The target was a peptidylprolyl isomerase from Pseudomonadota. Its site combined strands and loops bearing many hydrophobic side chains, along with backbone groups open to hydrogen bonding.

Target sequence: MSTIQPDSLVTLNVRIAHAESGTVMFSSFEATPMTLKLGTGELMPAIESRLIGLSAGHRETFQLASGEAFGPYRDELVEKVDRQHVPAGMDLAEDTVFAFTAPDGSQYPGLVRQLTEAYALVDFNHPLAGHAVSVEVEVIGAI

Starting minibinder, 65 residues: SKRKLQVLFVLLNPSPKEVQRRIYIALSVLRDLFGPNIRLTPRVRRIKLPDGGVRVEILVDFEDQ

Structure prediction before any mutation:
Amino acid sequence: MSTIQPDSLVTLNVRIAHAESGTVMFSSFEATPMTLKLGTGELMPAIESRLIGLSAGHRETFQLASGEAFGPYRDELVEKVDRQHVPAGMDLAEDTVFAFTAPDGSQYPGLVRQLTEAYALVDFNHPLAGHAVSVEVEVIGAI
Amino acid sequence: SKRKLQVLFVLLNPSPKEVQRRIYIALSVLRDLFGPNIRLTPRVRRIKLPDGGVRVEILVDFEDQ
Repeated sequence: MSTIQPDSLVTLNVRIAHAESGTVMFSSFEATPMTLKLGTGELMPAIESRLIGLSAGHRETFQLASGEAFGPYRDELVEKVDRQHVPAGMDLAEDTVFAFTAPDGSQYPGLVRQLTEAYALVDFNHPLAGHAVSVEVEVIGAI
Repeated sequence: SKRKLQVLFVLLNPSPKEVQRRIYIALSVLRDLFGPNIRLTPRVRRIKLPDGGVRVEILVDFEDQ
């Protein structure tokens, strides 16, 4: 019986959901299982570590606290963007993601939380920042 | 690139805003879930349904760089 080792080649299904609401954010279960080489950085360490010692046919759901998942929510990443500095062709709308350009020319996605005539309140946090997540894994194979 | 994986989300009659947000969330999750050497390429397919509705499929191709 082959058990998952730190350097195994693993084929698995993964589903990521908000822990509290159960809302699914990503799932391979409705598509194709993923094949990943452990020990290479191809998979989030918190999930990879939970796979060690498991075998094909194992299915389990576990939770990751926000510190183990996508990090803390940061209030400083919610910014007021002056509408005078928004390109005229960019029709901002609440609850919509837009690419915003930083002073160095880099673009960052931001979710418009509130839109007024003077500014847009834009949230640059990761969409799962500050949330615990539920992770469901199903090991299809390991070698 | 050594492999391709496809992840599919299916939406029925979504607004353009719903599609954009779903792609954003999926890419954000996948970028952190998988390492920096994995290239993610989103694709959107729109399929007309017999009743006049639209089925939107969101796929993400994974490529090892």

The binder's first helix lay against target M25, F26, M44, F70, H126 and P127, while its first strand ran past target F26 and M34. All structures and effects on binding were computed rather than measured. Each design was compared with its parent, the best design up to that point.

## Design 1: L5A

The swap L5A left predicted binding essentially unchanged. In the first strand, leucine had rested on target M34, whereas alanine only grazed target T32 and P33. That packing apparently contributed little, and the starting design remained the parent.

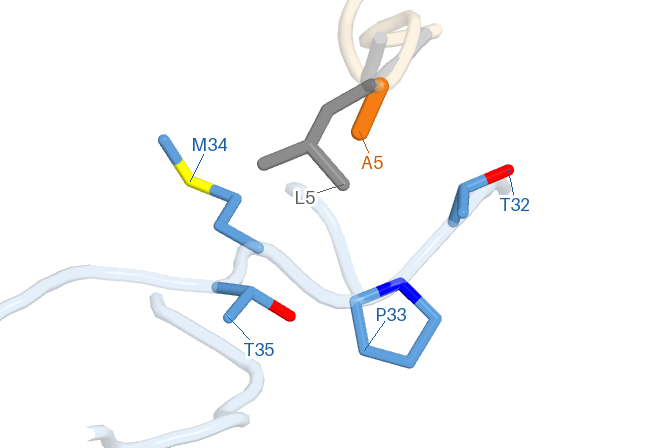
L5A beside target T32, P33 and M34, with the old side chain gray, the new one orange and target residues blue. Each close-up shows one of several predicted models, with close polar atoms joined by dashes; the text counts only contacts that most of the models share.

## Design 2: Q6L, Q20H, D32L

With Q6L, Q20H and D32L, predicted affinity was lower. Binder Q6 had only brushed the target, but in the helix Q20 had hydrogen-bonded to the backbone of target V97, and D32 to target H126. Leucine cannot make that side-chain bond, a possible cause, though the variant had no reliable pose to inspect.

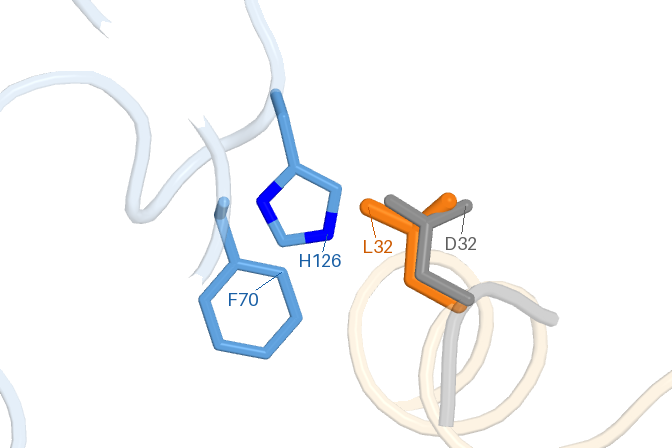
D32L with target F70 and H126.

## Design 3: Q20T, V29G

Pairing Q20T with V29G reduced predicted binding. Binder V29 had nestled against target I16, F70 and L128. Glycine offers no side chain and tends to destabilize helices, while threonine might not reach target V97. The complex was too uncertain to tell these explanations apart.

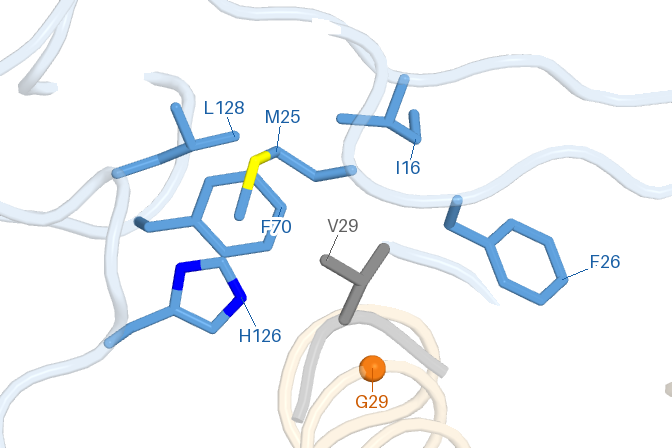
V29G among target I16, F26, F70 and L128.

## Design 4: L5W, I25L, V29L

After L5W, I25L and V29L, the modelled interface deteriorated. In the parent, L5 had met target M34, I25 had touched target M25 and P127, and V29 had faced the patch around target I16. All the swaps were hydrophobic, so size or shape may have mattered, but no dependable pose emerged.

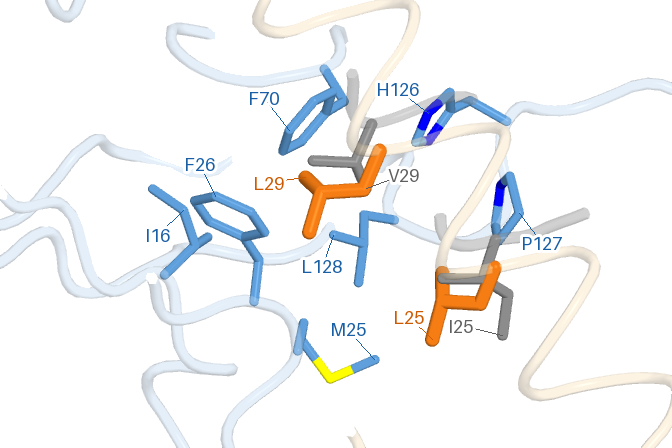
V29L and I25L near target I16, M25, F70 and P127.

## Design 5: K17R, Y24R, D64M

The combination K17R, Y24R and D64M gave lower predicted affinity. Binder K17 had touched target D95, and binder D64 had sat near the like-charged target E42. Binder Y24 had covered target V97, P109 and P127 and hydrogen-bonded to the backbone of target N125. Arginine may suit that mostly nonpolar surface poorly, although the variant could not be placed with confidence.

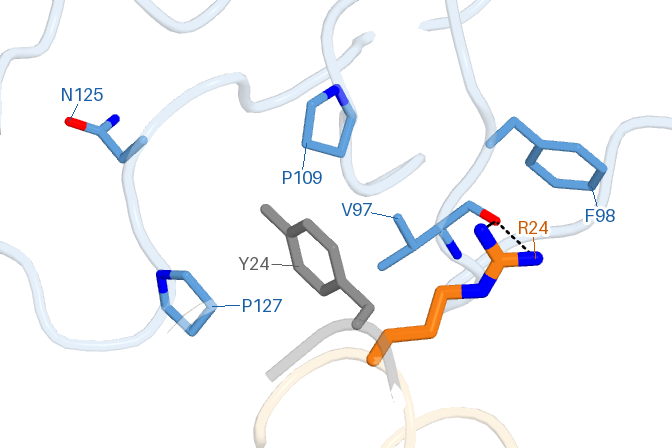
Y24R with target V97, P109, N125 and P127.

## Design 6: F34L, F62I

F34L and F62I together improved predicted binding. At the helix end, leucine retained the packing on target M34 and L36 but not L43. Elsewhere, binder V29 gained contact with target F26, and binder G35 lost its backbone bond to target G41. Binder position 62, in the third strand, had no lasting target contact before or after. The smaller side chains may have let the helix settle differently, and both were carried forward.

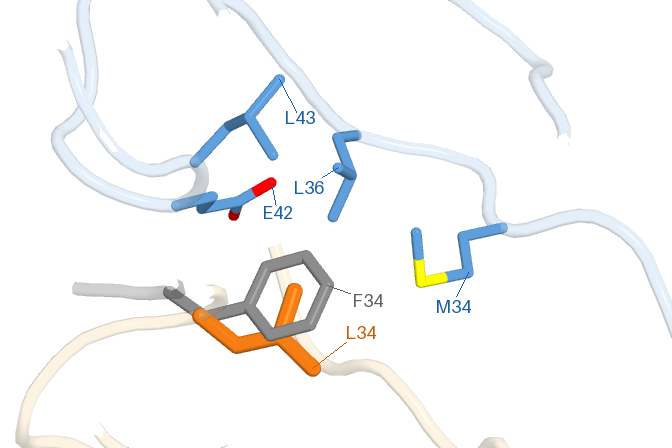
F34L beside target M34, L36 and L43.

## Design 7: F9L, D32F, L34H

For F9L, D32F and L34H, predicted affinity was lower than the new parent's. Binder F9 had leaned on target F26. Phenylalanine at binder position 32 could not keep the side-chain bond to target H126, and histidine would be more polar than leucine against target M34 and L36. Without a trustworthy pose, these remained possible causes only.

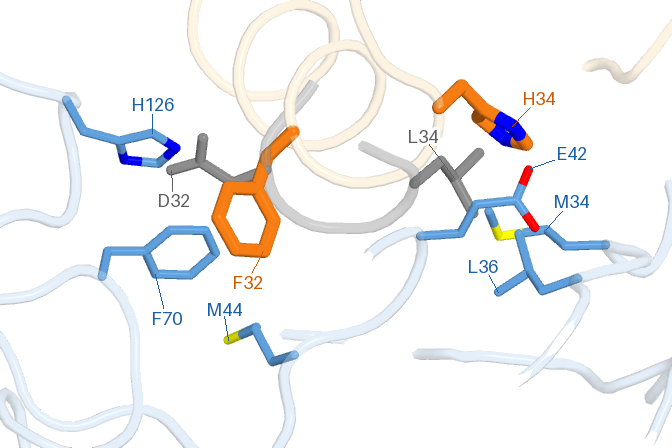
D32F and L34H with target M34, L36, F70 and H126.

## Design 8: R3V, D32S, L33M

With R3V, D32S and L33M, the modelled interface improved. Valine gave up the binder loop's contacts with target L36 and E42, while serine preserved those with target F70 and H126. Methionine kept the backbone bond to target M44 and traded packing on target I16 for M44 and I47. Its flexible chain may fit this hydrophobic pocket better, though its effect was not isolated. All three swaps entered the parent.

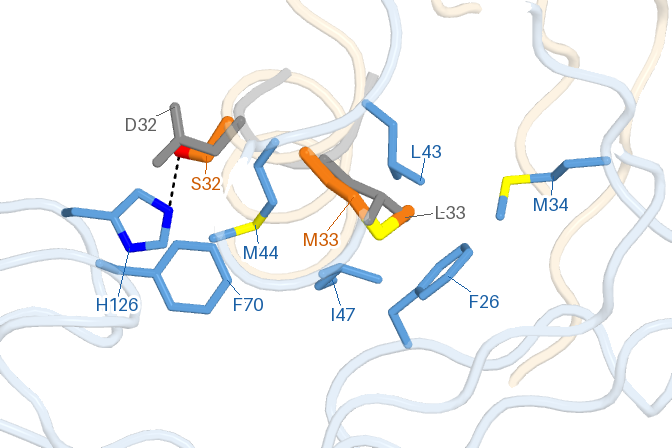
L33M and D32S near target M44, I47, F70 and H126.

## Design 9: S28Y

S28Y alone sharply reduced predicted binding. The helix serine had sat against target H126 and P127, with a backbone hydrogen bond to H126. A tyrosine ring probably could not fit at such close range, though no reliable pose was available to confirm a clash. Serine was retained.

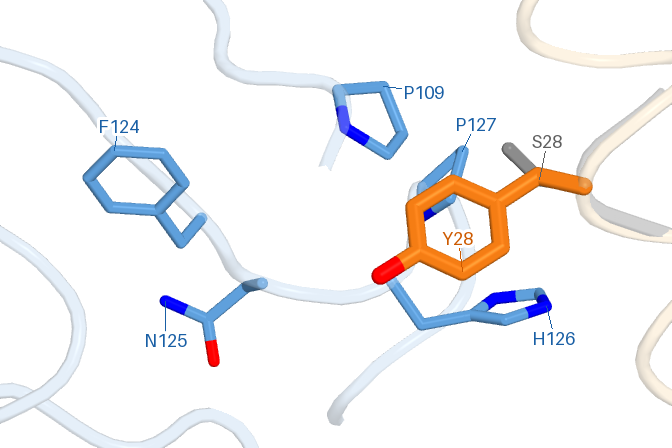
S28Y beside target N125, H126 and P127.

## Design 10: F9V

With F9V, predicted affinity was much higher. Phenylalanine had contacted target M25 and F26, and valine kept only F26. Meanwhile, binder L8 gained a backbone-to-backbone hydrogen bond with target S27, and binder Q6 and V29 picked up target A31 and F70, respectively, although binder M33 lost target L43. The smaller, strand-favoring valine plausibly let the first strand approach and pair with the target. This design became the parent.

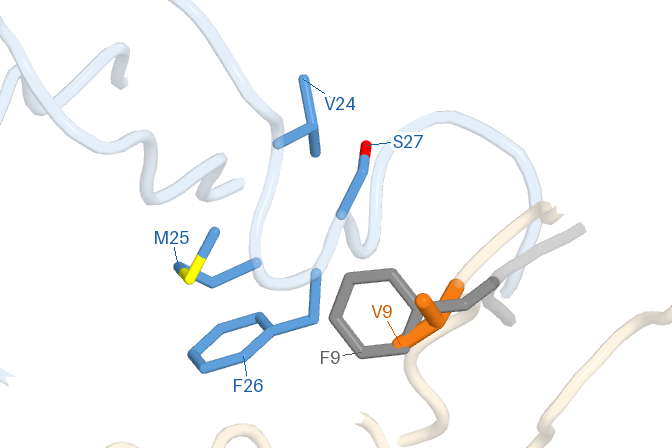
F9V with target M25, F26 and S27.

## Design 11: R22V, M33L

R22V combined with M33L reduced predicted binding. Valine lost the arginine's hydrogen bond to the backbone of target V24. Leucine touched target L43 but missed V14, I16 and M34, which methionine had reached, and binder Q6 came away from target A31. Either swap could have been responsible, and neither was kept.

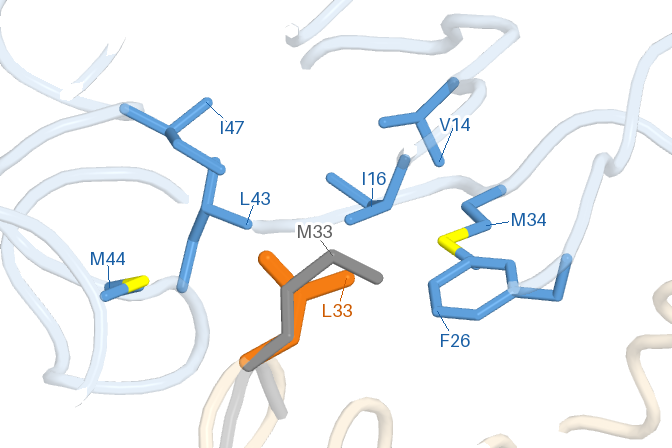
M33L among target V14, I16, M34, M44 and I47.

## Design 12: N13D, S32D

N13D plus S32D left the modelled interface about as good as the parent's. Binder loop position 13 made no persistent target contact either way, and D32 matched serine's contacts with target F70 and H126. The parent stayed in place.

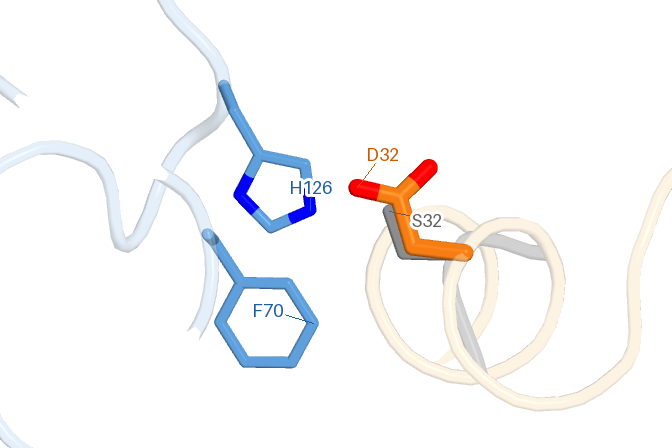
S32D beside target F70 and H126.

## Design 13: S32D

On its own, S32D made no appreciable difference to predicted affinity and was not adopted. Both residues touched target F70 and hydrogen-bonded to target H126, suggesting that a small polar side chain sufficed, charged or not.

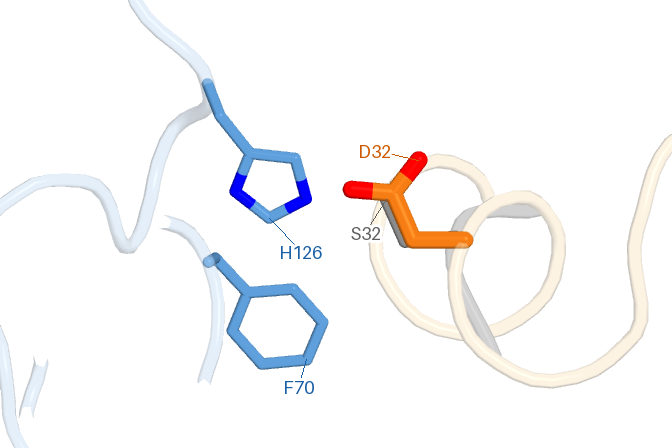
The single swap S32D with target F70 and H126.

## Design 14: K17I, R22E

Under K17I and R22E, the modelled interface deteriorated greatly. The helix lost the hydrogen bonds from K17 and R22 to the backbone of target E94 and V24, respectively. Binder Q6 also parted from target A31, and binder I25 from target M25. Neither isoleucine nor charged glutamate can donate a side-chain hydrogen bond to a backbone carbonyl, which may explain the decline.

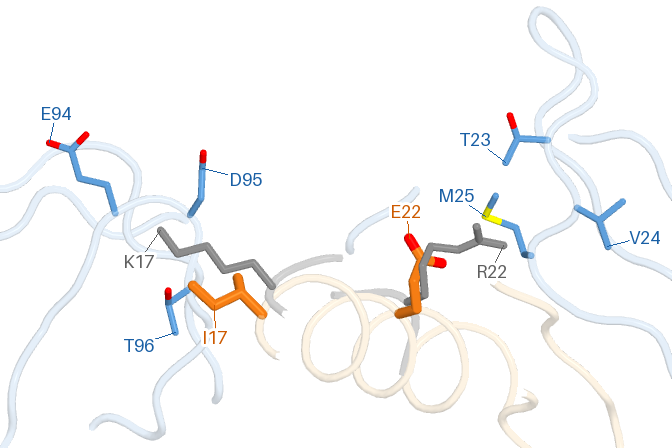
K17I and R22E near target V24, M25, E94 and D95.

## Design 15: L5A, S32D, D64F

L5A, S32D and D64F gave higher predicted affinity, and all were kept. Alanine held on to target M34 but not P33, and aspartate preserved serine's contacts. In the third strand, F64 reached target L36, where D64 had made no stable contact. This added hydrophobic packing was a plausible cause, since the other swaps had each been neutral earlier, but D64F was never tested alone.

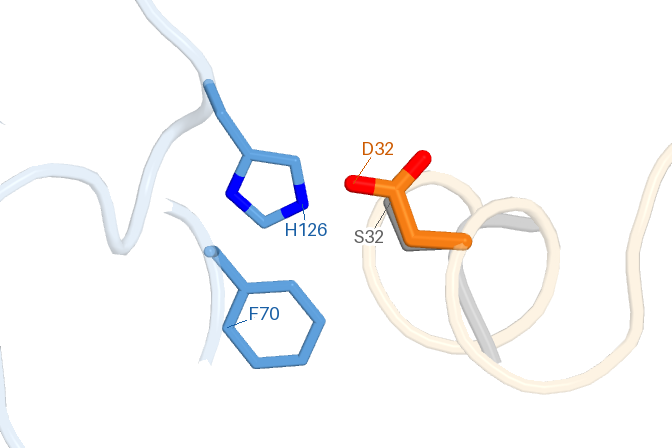
S32D next to target F70 and H126.

## Design 16: Q20D

After Q20D, predicted binding was about the same, so the parent was retained. Glutamine had touched target V97 and hydrogen-bonded to its backbone, and the shorter aspartate did neither. The contacts did not explain why this loss was tolerated.

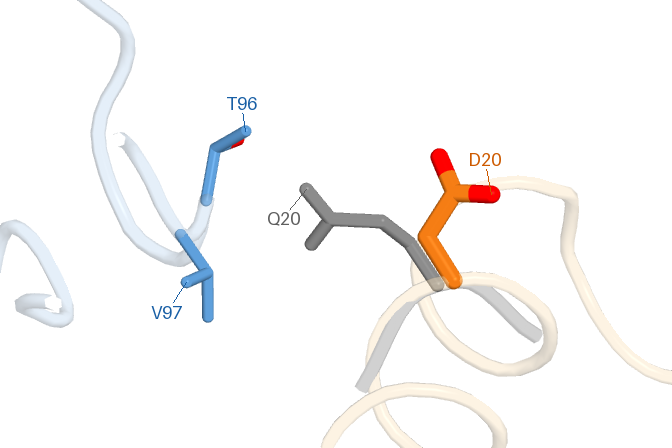
Q20D with target T96 and V97.

## Final design and target preferences

Design 15 was the best overall, with much higher predicted affinity than the start. It carried R3V, L5A, F9V, L33M, F34L, F62I and D64F, with position 32 back at aspartate.

Final sequence: SKVKAQVLVVLLNPSPKEVQRRIYIALSVLRDMLGPNIRLTPRVRRIKLPDGGVRVEILVDIEFQ

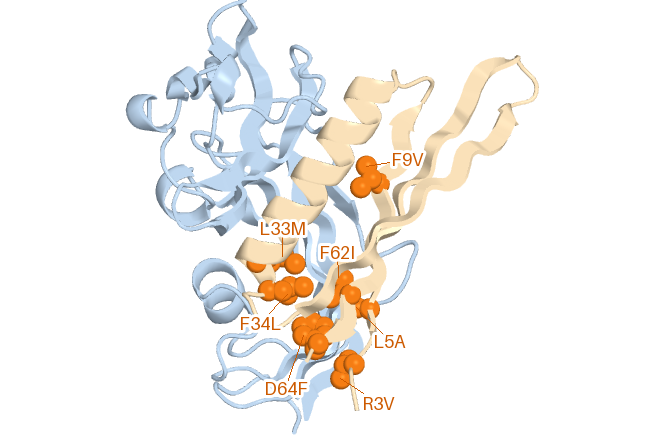
The final complex, with the target pale blue, the binder pale orange and side chains that differ from the start as orange spheres.

The predictions favored a hydrophobic helix face: binder Y24 and I25 on target P127, V29 against target I16 and F70, M33 reaching target V14 and I47, and L34, joined by strand residue F64, on target L36. Most of these preferences rested on combined swaps. Single swaps gave clearer support to a compact valine at binder position 9, beside the backbone pairing with target S27, and to a small residue at 28.

The predictions also favored serine or aspartate at binder position 32 and long hydrogen-bond donors at 17 and 22, while positions 5 and 20 tolerated shorter side chains. They disfavored aromatic bulk at 9 or 28 and, more tentatively, nonpolar residues at 32, arginine at 24, histidine at 34, and replacing R22 or V29.